# A minibinder against GM25035

The starting design was an 80-residue minibinder set against GM25035, a protein from Neoptera, of which the sequence here may be a single domain.

Target: MQCSAPPAETSQFVNGLDLQGPIFLHEPPHRVEFSNNSGGLIECSGHGSPPPEVEWTPIPPQQDMVFQLSNGSMMFYPFTAEKYRHEAHATVYRCKLRNLVGTVLSREVHVRGGKLK

Starting design: GPPYEEEGIVRVIIRRKSGVRTVKVPATIRPDPNDPTVYRVTFRLTLKSGRTYTNSRLYEAPDRDQLKNGPSFLIDAPDD

The binder's fourth strand paired with a target strand, Leu58 and Glu60 making backbone hydrogen bonds with target Leu105 and Thr103. Salt bridges joined binder Arg57 to target Glu27, and binder Glu60 to target Lys96 and Arg98. Binder Val38, Tyr59 and Leu74 rested against target Leu105, Val104 and Ile23, respectively. All structures and changes in binding described here were predicted, not measured.

## The paired strands and their neighbours

The first mutant had tryptophan in place of binder Lys24, which had no stable target contact, and valine in place of Leu58, which lay against target Leu105. It ranked far worse than the start. The model could not place it reliably, and the two mutations' effects could not be separated.

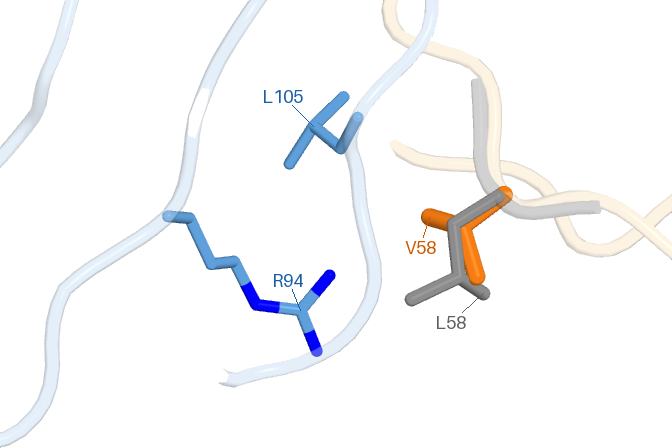
Valine in place of binder Leu58 near target Arg94 and Leu105, with the old side chain gray, the new one orange and target residues blue. These views use one predicted model apiece and draw its polar contacts as dashes; the text goes by what most predictions agree on, which may be fewer bonds.

Valine in place of binder Leu58 was then tried alone. The modelled interface deteriorated sharply. Val58 kept the backbone hydrogen bond and packing with target Leu105, but binder Val38 lost its contact with that residue. The shorter, β-branched side chain probably fitted this hydrophobic cluster less well, which could also account for the first result.

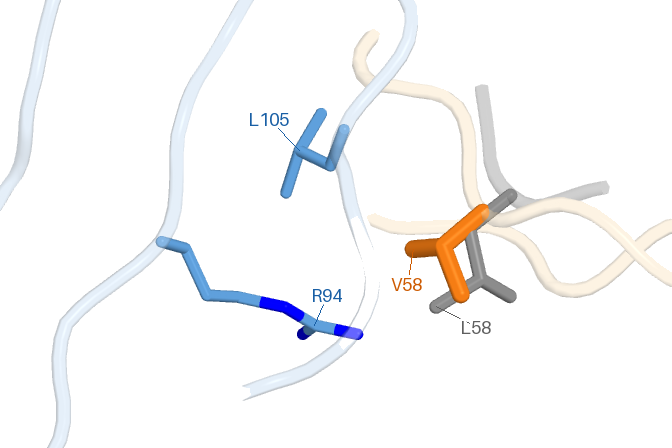
Valine in place of binder Leu58, beside target Arg94 and Leu105.

Next came alanine in place of binder Val38, which touched target Leu105, and isoleucine in place of binder Leu74, which touched target Ile23. The pair greatly underperformed the start in silico. No dependable pose emerged; lost hydrophobic bulk, altered branching or both may have been responsible.

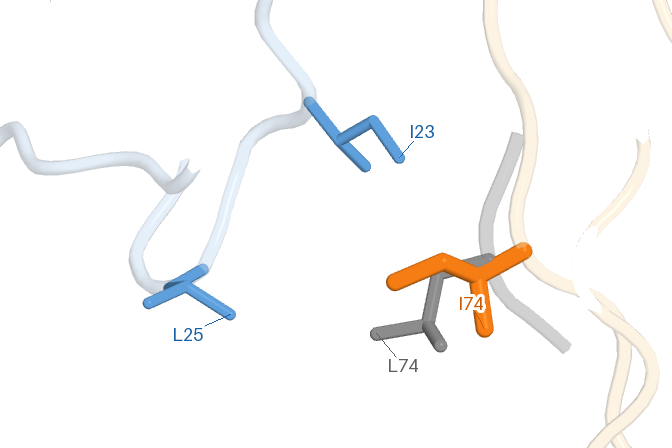
Isoleucine in place of binder Leu74, near target Ile23 and Leu25.

Another mutant combined serine in place of binder Lys24, which lacked a steady partner, with aspartate in place of Glu60, which bridged to target Lys96 and Arg98. By the model, it was far less likely to bind than the start. Its placement was uncertain. Aspartate keeps the charge but is one methylene shorter, so it may have fallen short of those partners, though the serine could have contributed.

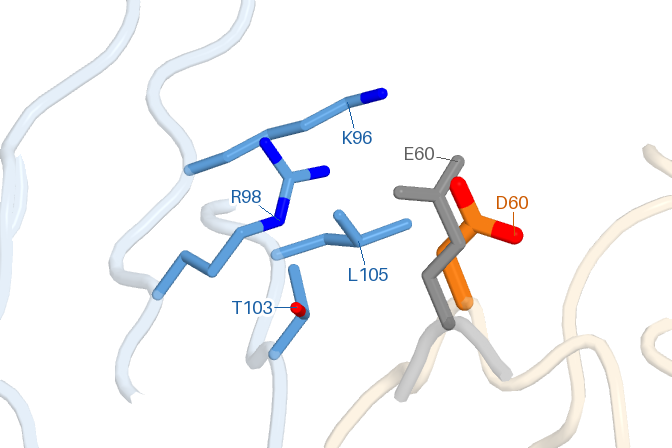
Aspartate in place of binder Glu60, laid onto the earlier pose, with target Lys96, Arg98, Thr103 and Leu105.

## Around target Ile23

Phenylalanine was put in place of binder Ile13, a first-strand residue that grazed target Gln20 and Ile23. This ranked worse than the start. The ring settled against target Gln20 and the binder shifted, suggesting that the extra bulk did not fit the original arrangement.

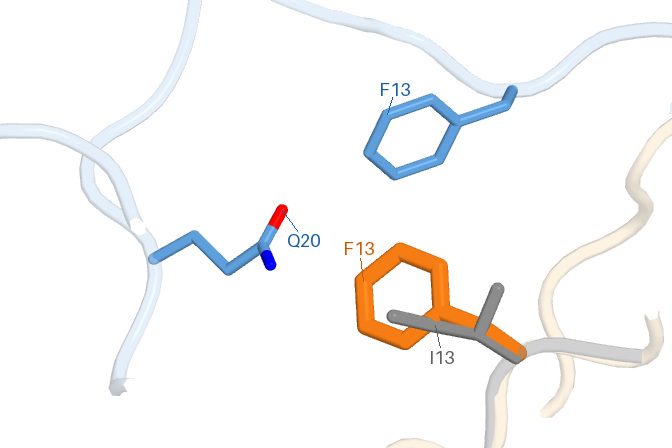
Phenylalanine in place of binder Ile13, near target Phe13 and Gln20, with the old binder laid onto the new pose.

On the fifth strand, serine went in place of binder Leu74, the partner of target Ile23. The ranking hardly moved, and the start remained the best design so far. Ser74 still met target Ile23 and binder Ser72 joined it, perhaps offsetting the loss of leucine.

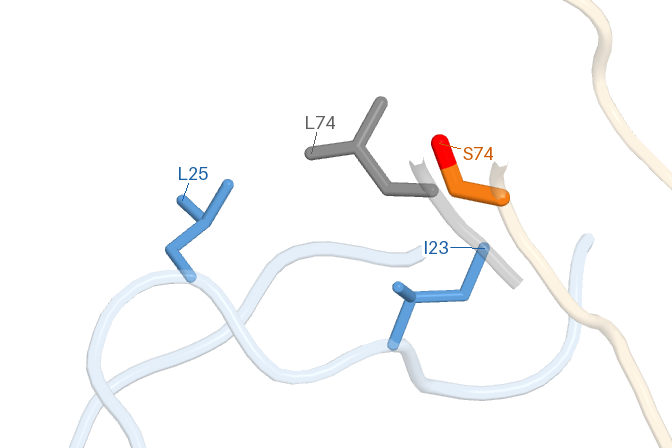
Serine in place of binder Leu74, beside target Ile23 and Leu25.

Next door, methionine was tried in place of binder Phe73, which only brushed target Ile23. The modelled interface improved, making this the best design so far. Met73 touched just as lightly, but binder Ile13 now packed against target Ile23. The flexible side chain may have helped indirectly by letting nearby residues settle.

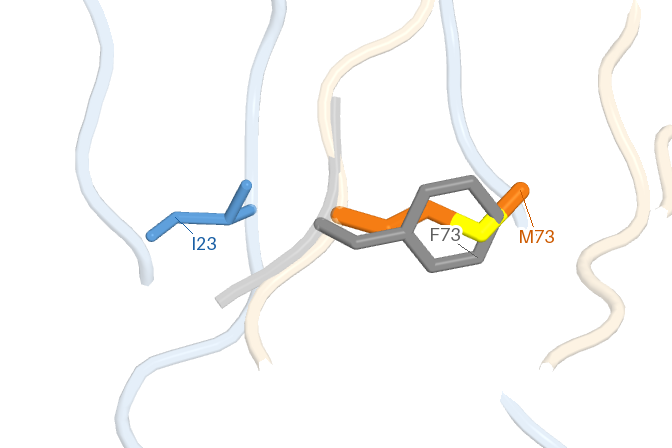
Methionine in place of binder Phe73, beside target Ile23.

## Along target Thr103 and Val104

With Met73 carried forward, glutamate went in place of binder Arg11, which hydrogen-bonded to the backbone of target Leu19, and arginine in place of binder Tyr59, which covered target Val104. The mutant ranked far worse than the best design so far. It had no trustworthy pose. Either mutation could explain this: a glutamate side chain cannot donate arginine's hydrogen bond, and a charged arginine is a doubtful substitute for a ring against valine.

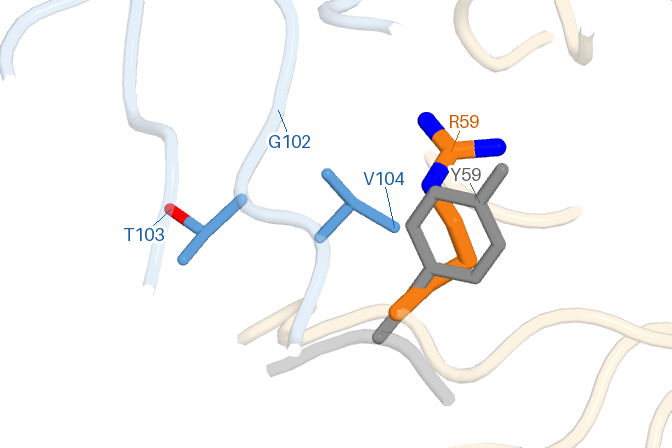
Arginine in place of binder Tyr59, laid onto the earlier pose, with target Gly102, Thr103 and Val104.

The following mutant had aspartate in place of binder Thr54, a fourth-strand residue without lasting target contact, and phenylalanine in place of Tyr59, over target Val104. It outperformed its parent in silico and became the best design so far, with both mutations carried forward. Phe59 kept the contact with target Val104, binder Arg57 lost it as the pose shifted, and Asp54 found no steady partner. A ring without the hydroxyl may suit this nonpolar spot, but neither mutation was tested alone.

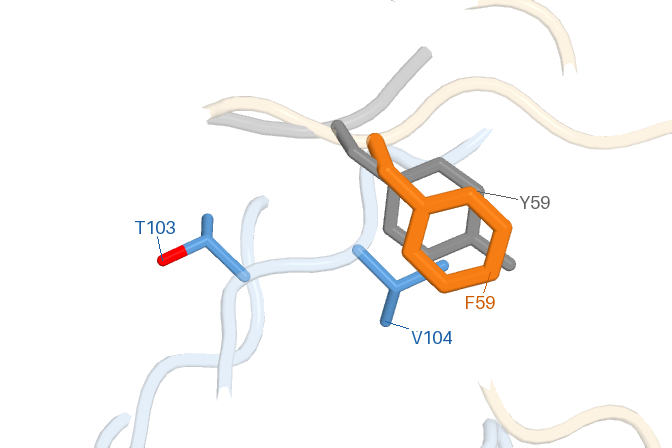
Phenylalanine in place of binder Tyr59, beside target Thr103 and Val104.

Aspartate in place of binder Glu60 was next paired with alanine in place of Gly70. The glutamate had held target Lys96, Arg98 and Thr103, while the loop glycine had skimmed target Gly21 and Val101. Predicted binding fell far below that of the best design so far, and the model found no convincing placement. Both mutants carrying Asp60 had now fared badly, which pointed to side-chain reach without isolating it.

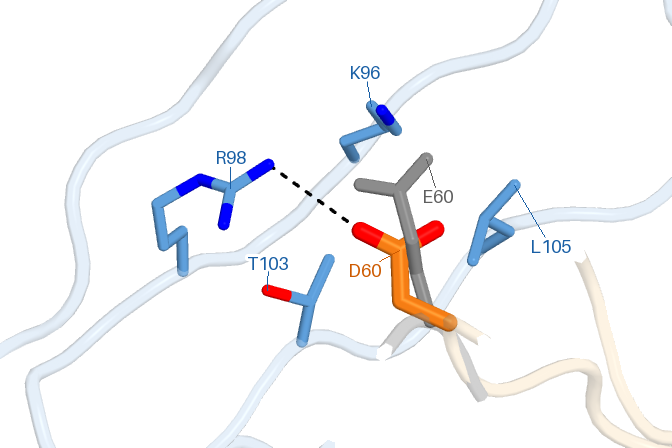
Aspartate in place of binder Glu60, with target Lys96, Arg98, Thr103 and Leu105.

## The rim and the binder's loops

Arginine was introduced in place of binder Lys24, on the second strand and without a regular target partner. The modelled interface was about as good as before, and the mutation was not kept. Arg24 formed no stable contact either, consistent with a conservative exchange outside the main interface.

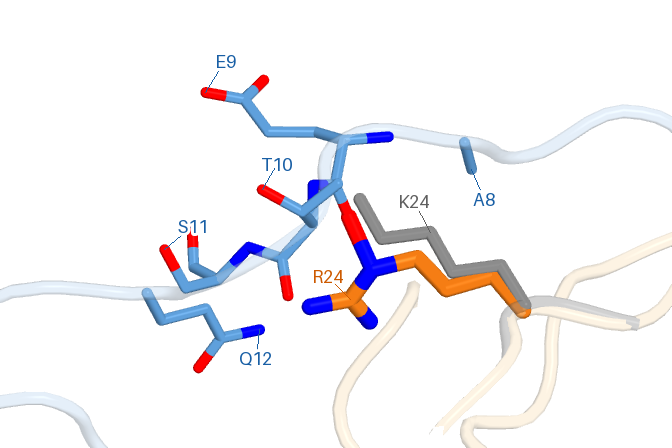
Arginine in place of binder Lys24, near target Ala8 through Gln12, with the old binder laid onto the new pose.

The same mutation was then combined with threonine in place of binder Gly70, which lightly touched target Gly21 and Val101. This ranked about level with the best design so far and was set aside. Thr70 leaned on target Val101 and Arg24 grazed target Gln12, but these added contacts apparently brought little net benefit.

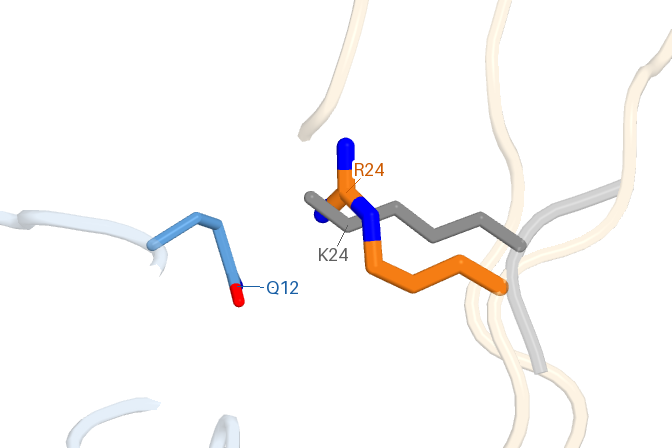
Arginine in place of binder Lys24, near target Gln12.

Alanine went in place of binder Val10, a first-strand residue with no persistent target contact. By the model, binding was about as likely as before, so valine stayed. The pose shifted, yet Ala10 also left the target alone, which may explain the indifference.

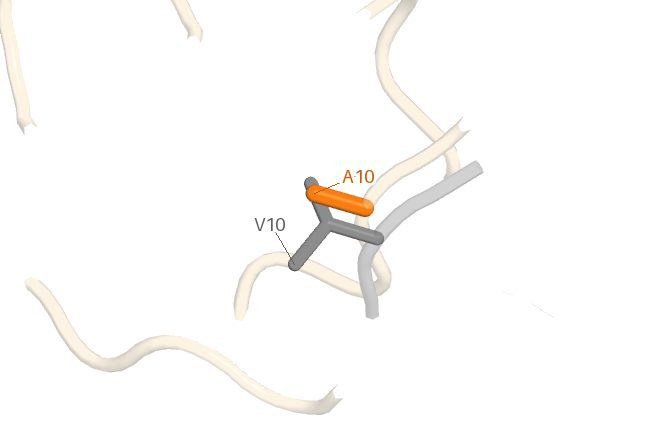
Alanine in place of binder Val10, with no target residue close enough to draw.

Two loop mutations followed, proline in place of binder Lys48 and aspartate in place of Pro62, where neither old residue engaged the target. The ranking was essentially unchanged, and neither was retained. The new residues made no steady contacts; binder Arg57 regained its packing against target Val104, without evident advantage.

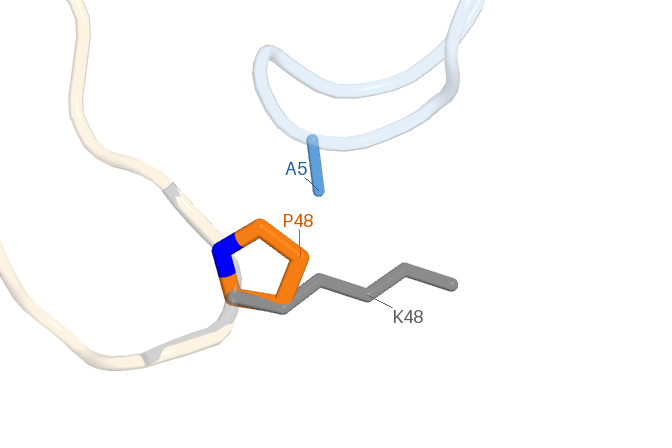
Proline in place of binder Lys48, near target Ala5, with the old binder laid onto the new pose.

Alanine was tried in place of binder Pro71, another loop residue without a settled target contact. It underperformed the best design so far in silico. Ala71 had no partner either, so contacts did not explain the loss; proline may have helped shape the loop leading into the fifth strand.

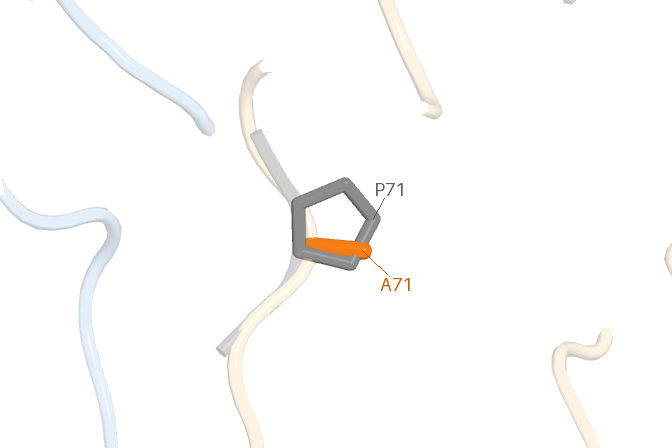
Alanine in place of binder Pro71, with no target residue near enough to show.

Lysine in place of binder Asp63 reversed the charge at a loop position with no consistent target contact. The modelled interface deteriorated relative to the best design so far. Lys63 gained no partner and binder Arg57 again met target Val104, neither of which explained the decline. Longer-range repulsion from target Lys96 and Arg98 was one possibility.

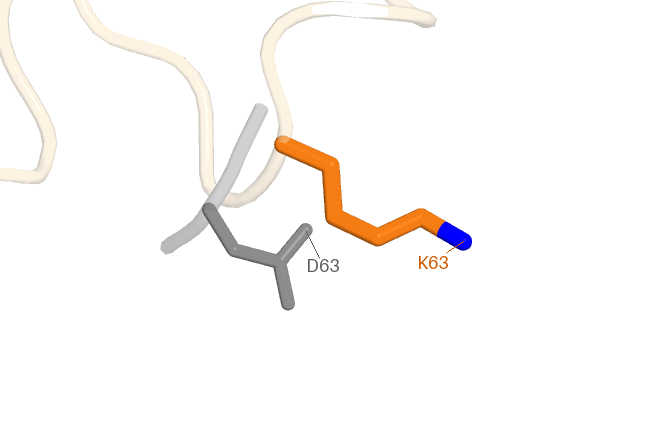
Lysine in place of binder Asp63, with no target residue close enough to draw.

## The interface as a whole

The best design overall carried aspartate in place of Thr54, phenylalanine in place of Tyr59 and methionine in place of Phe73. It ranked far better than the start, and its interface was confidently predicted.

Final design: GPPYEEEGIVRVIIRRKSGVRTVKVPATIRPDPNDPTVYRVTFRLTLKSGRTYDNSRLFEAPDRDQLKNGPSMLIDAPDD

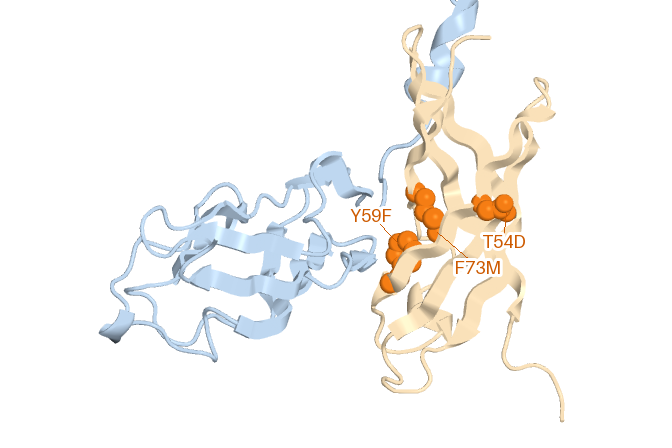
The final complex, with the target pale blue, the binder pale orange and side chains that differ from the start as orange spheres.

The predictions favored a binder strand paired with target Thr103 to Leu105. Along it sat arginine at 57 for target Glu27, leucine at 58 joining binder Val38 against target Leu105, an aromatic ring at 59 over target Val104, and glutamate at 60 reaching target Lys96 and Arg98. Binder Arg11, Ile13, Ser72 and Leu74 held a second patch, from target Leu19 to Ile23, where binder position 74 tolerated serine and methionine was preferred to phenylalanine at 73.

In the binder, the predictions argued against valine at 58, phenylalanine at 13, alanine at 71 and lysine at 63. On the less direct evidence of paired mutations, they also discouraged shortening Glu60, altering Val38 and Leu74 together, or combining an acid at 11 with arginine at 59.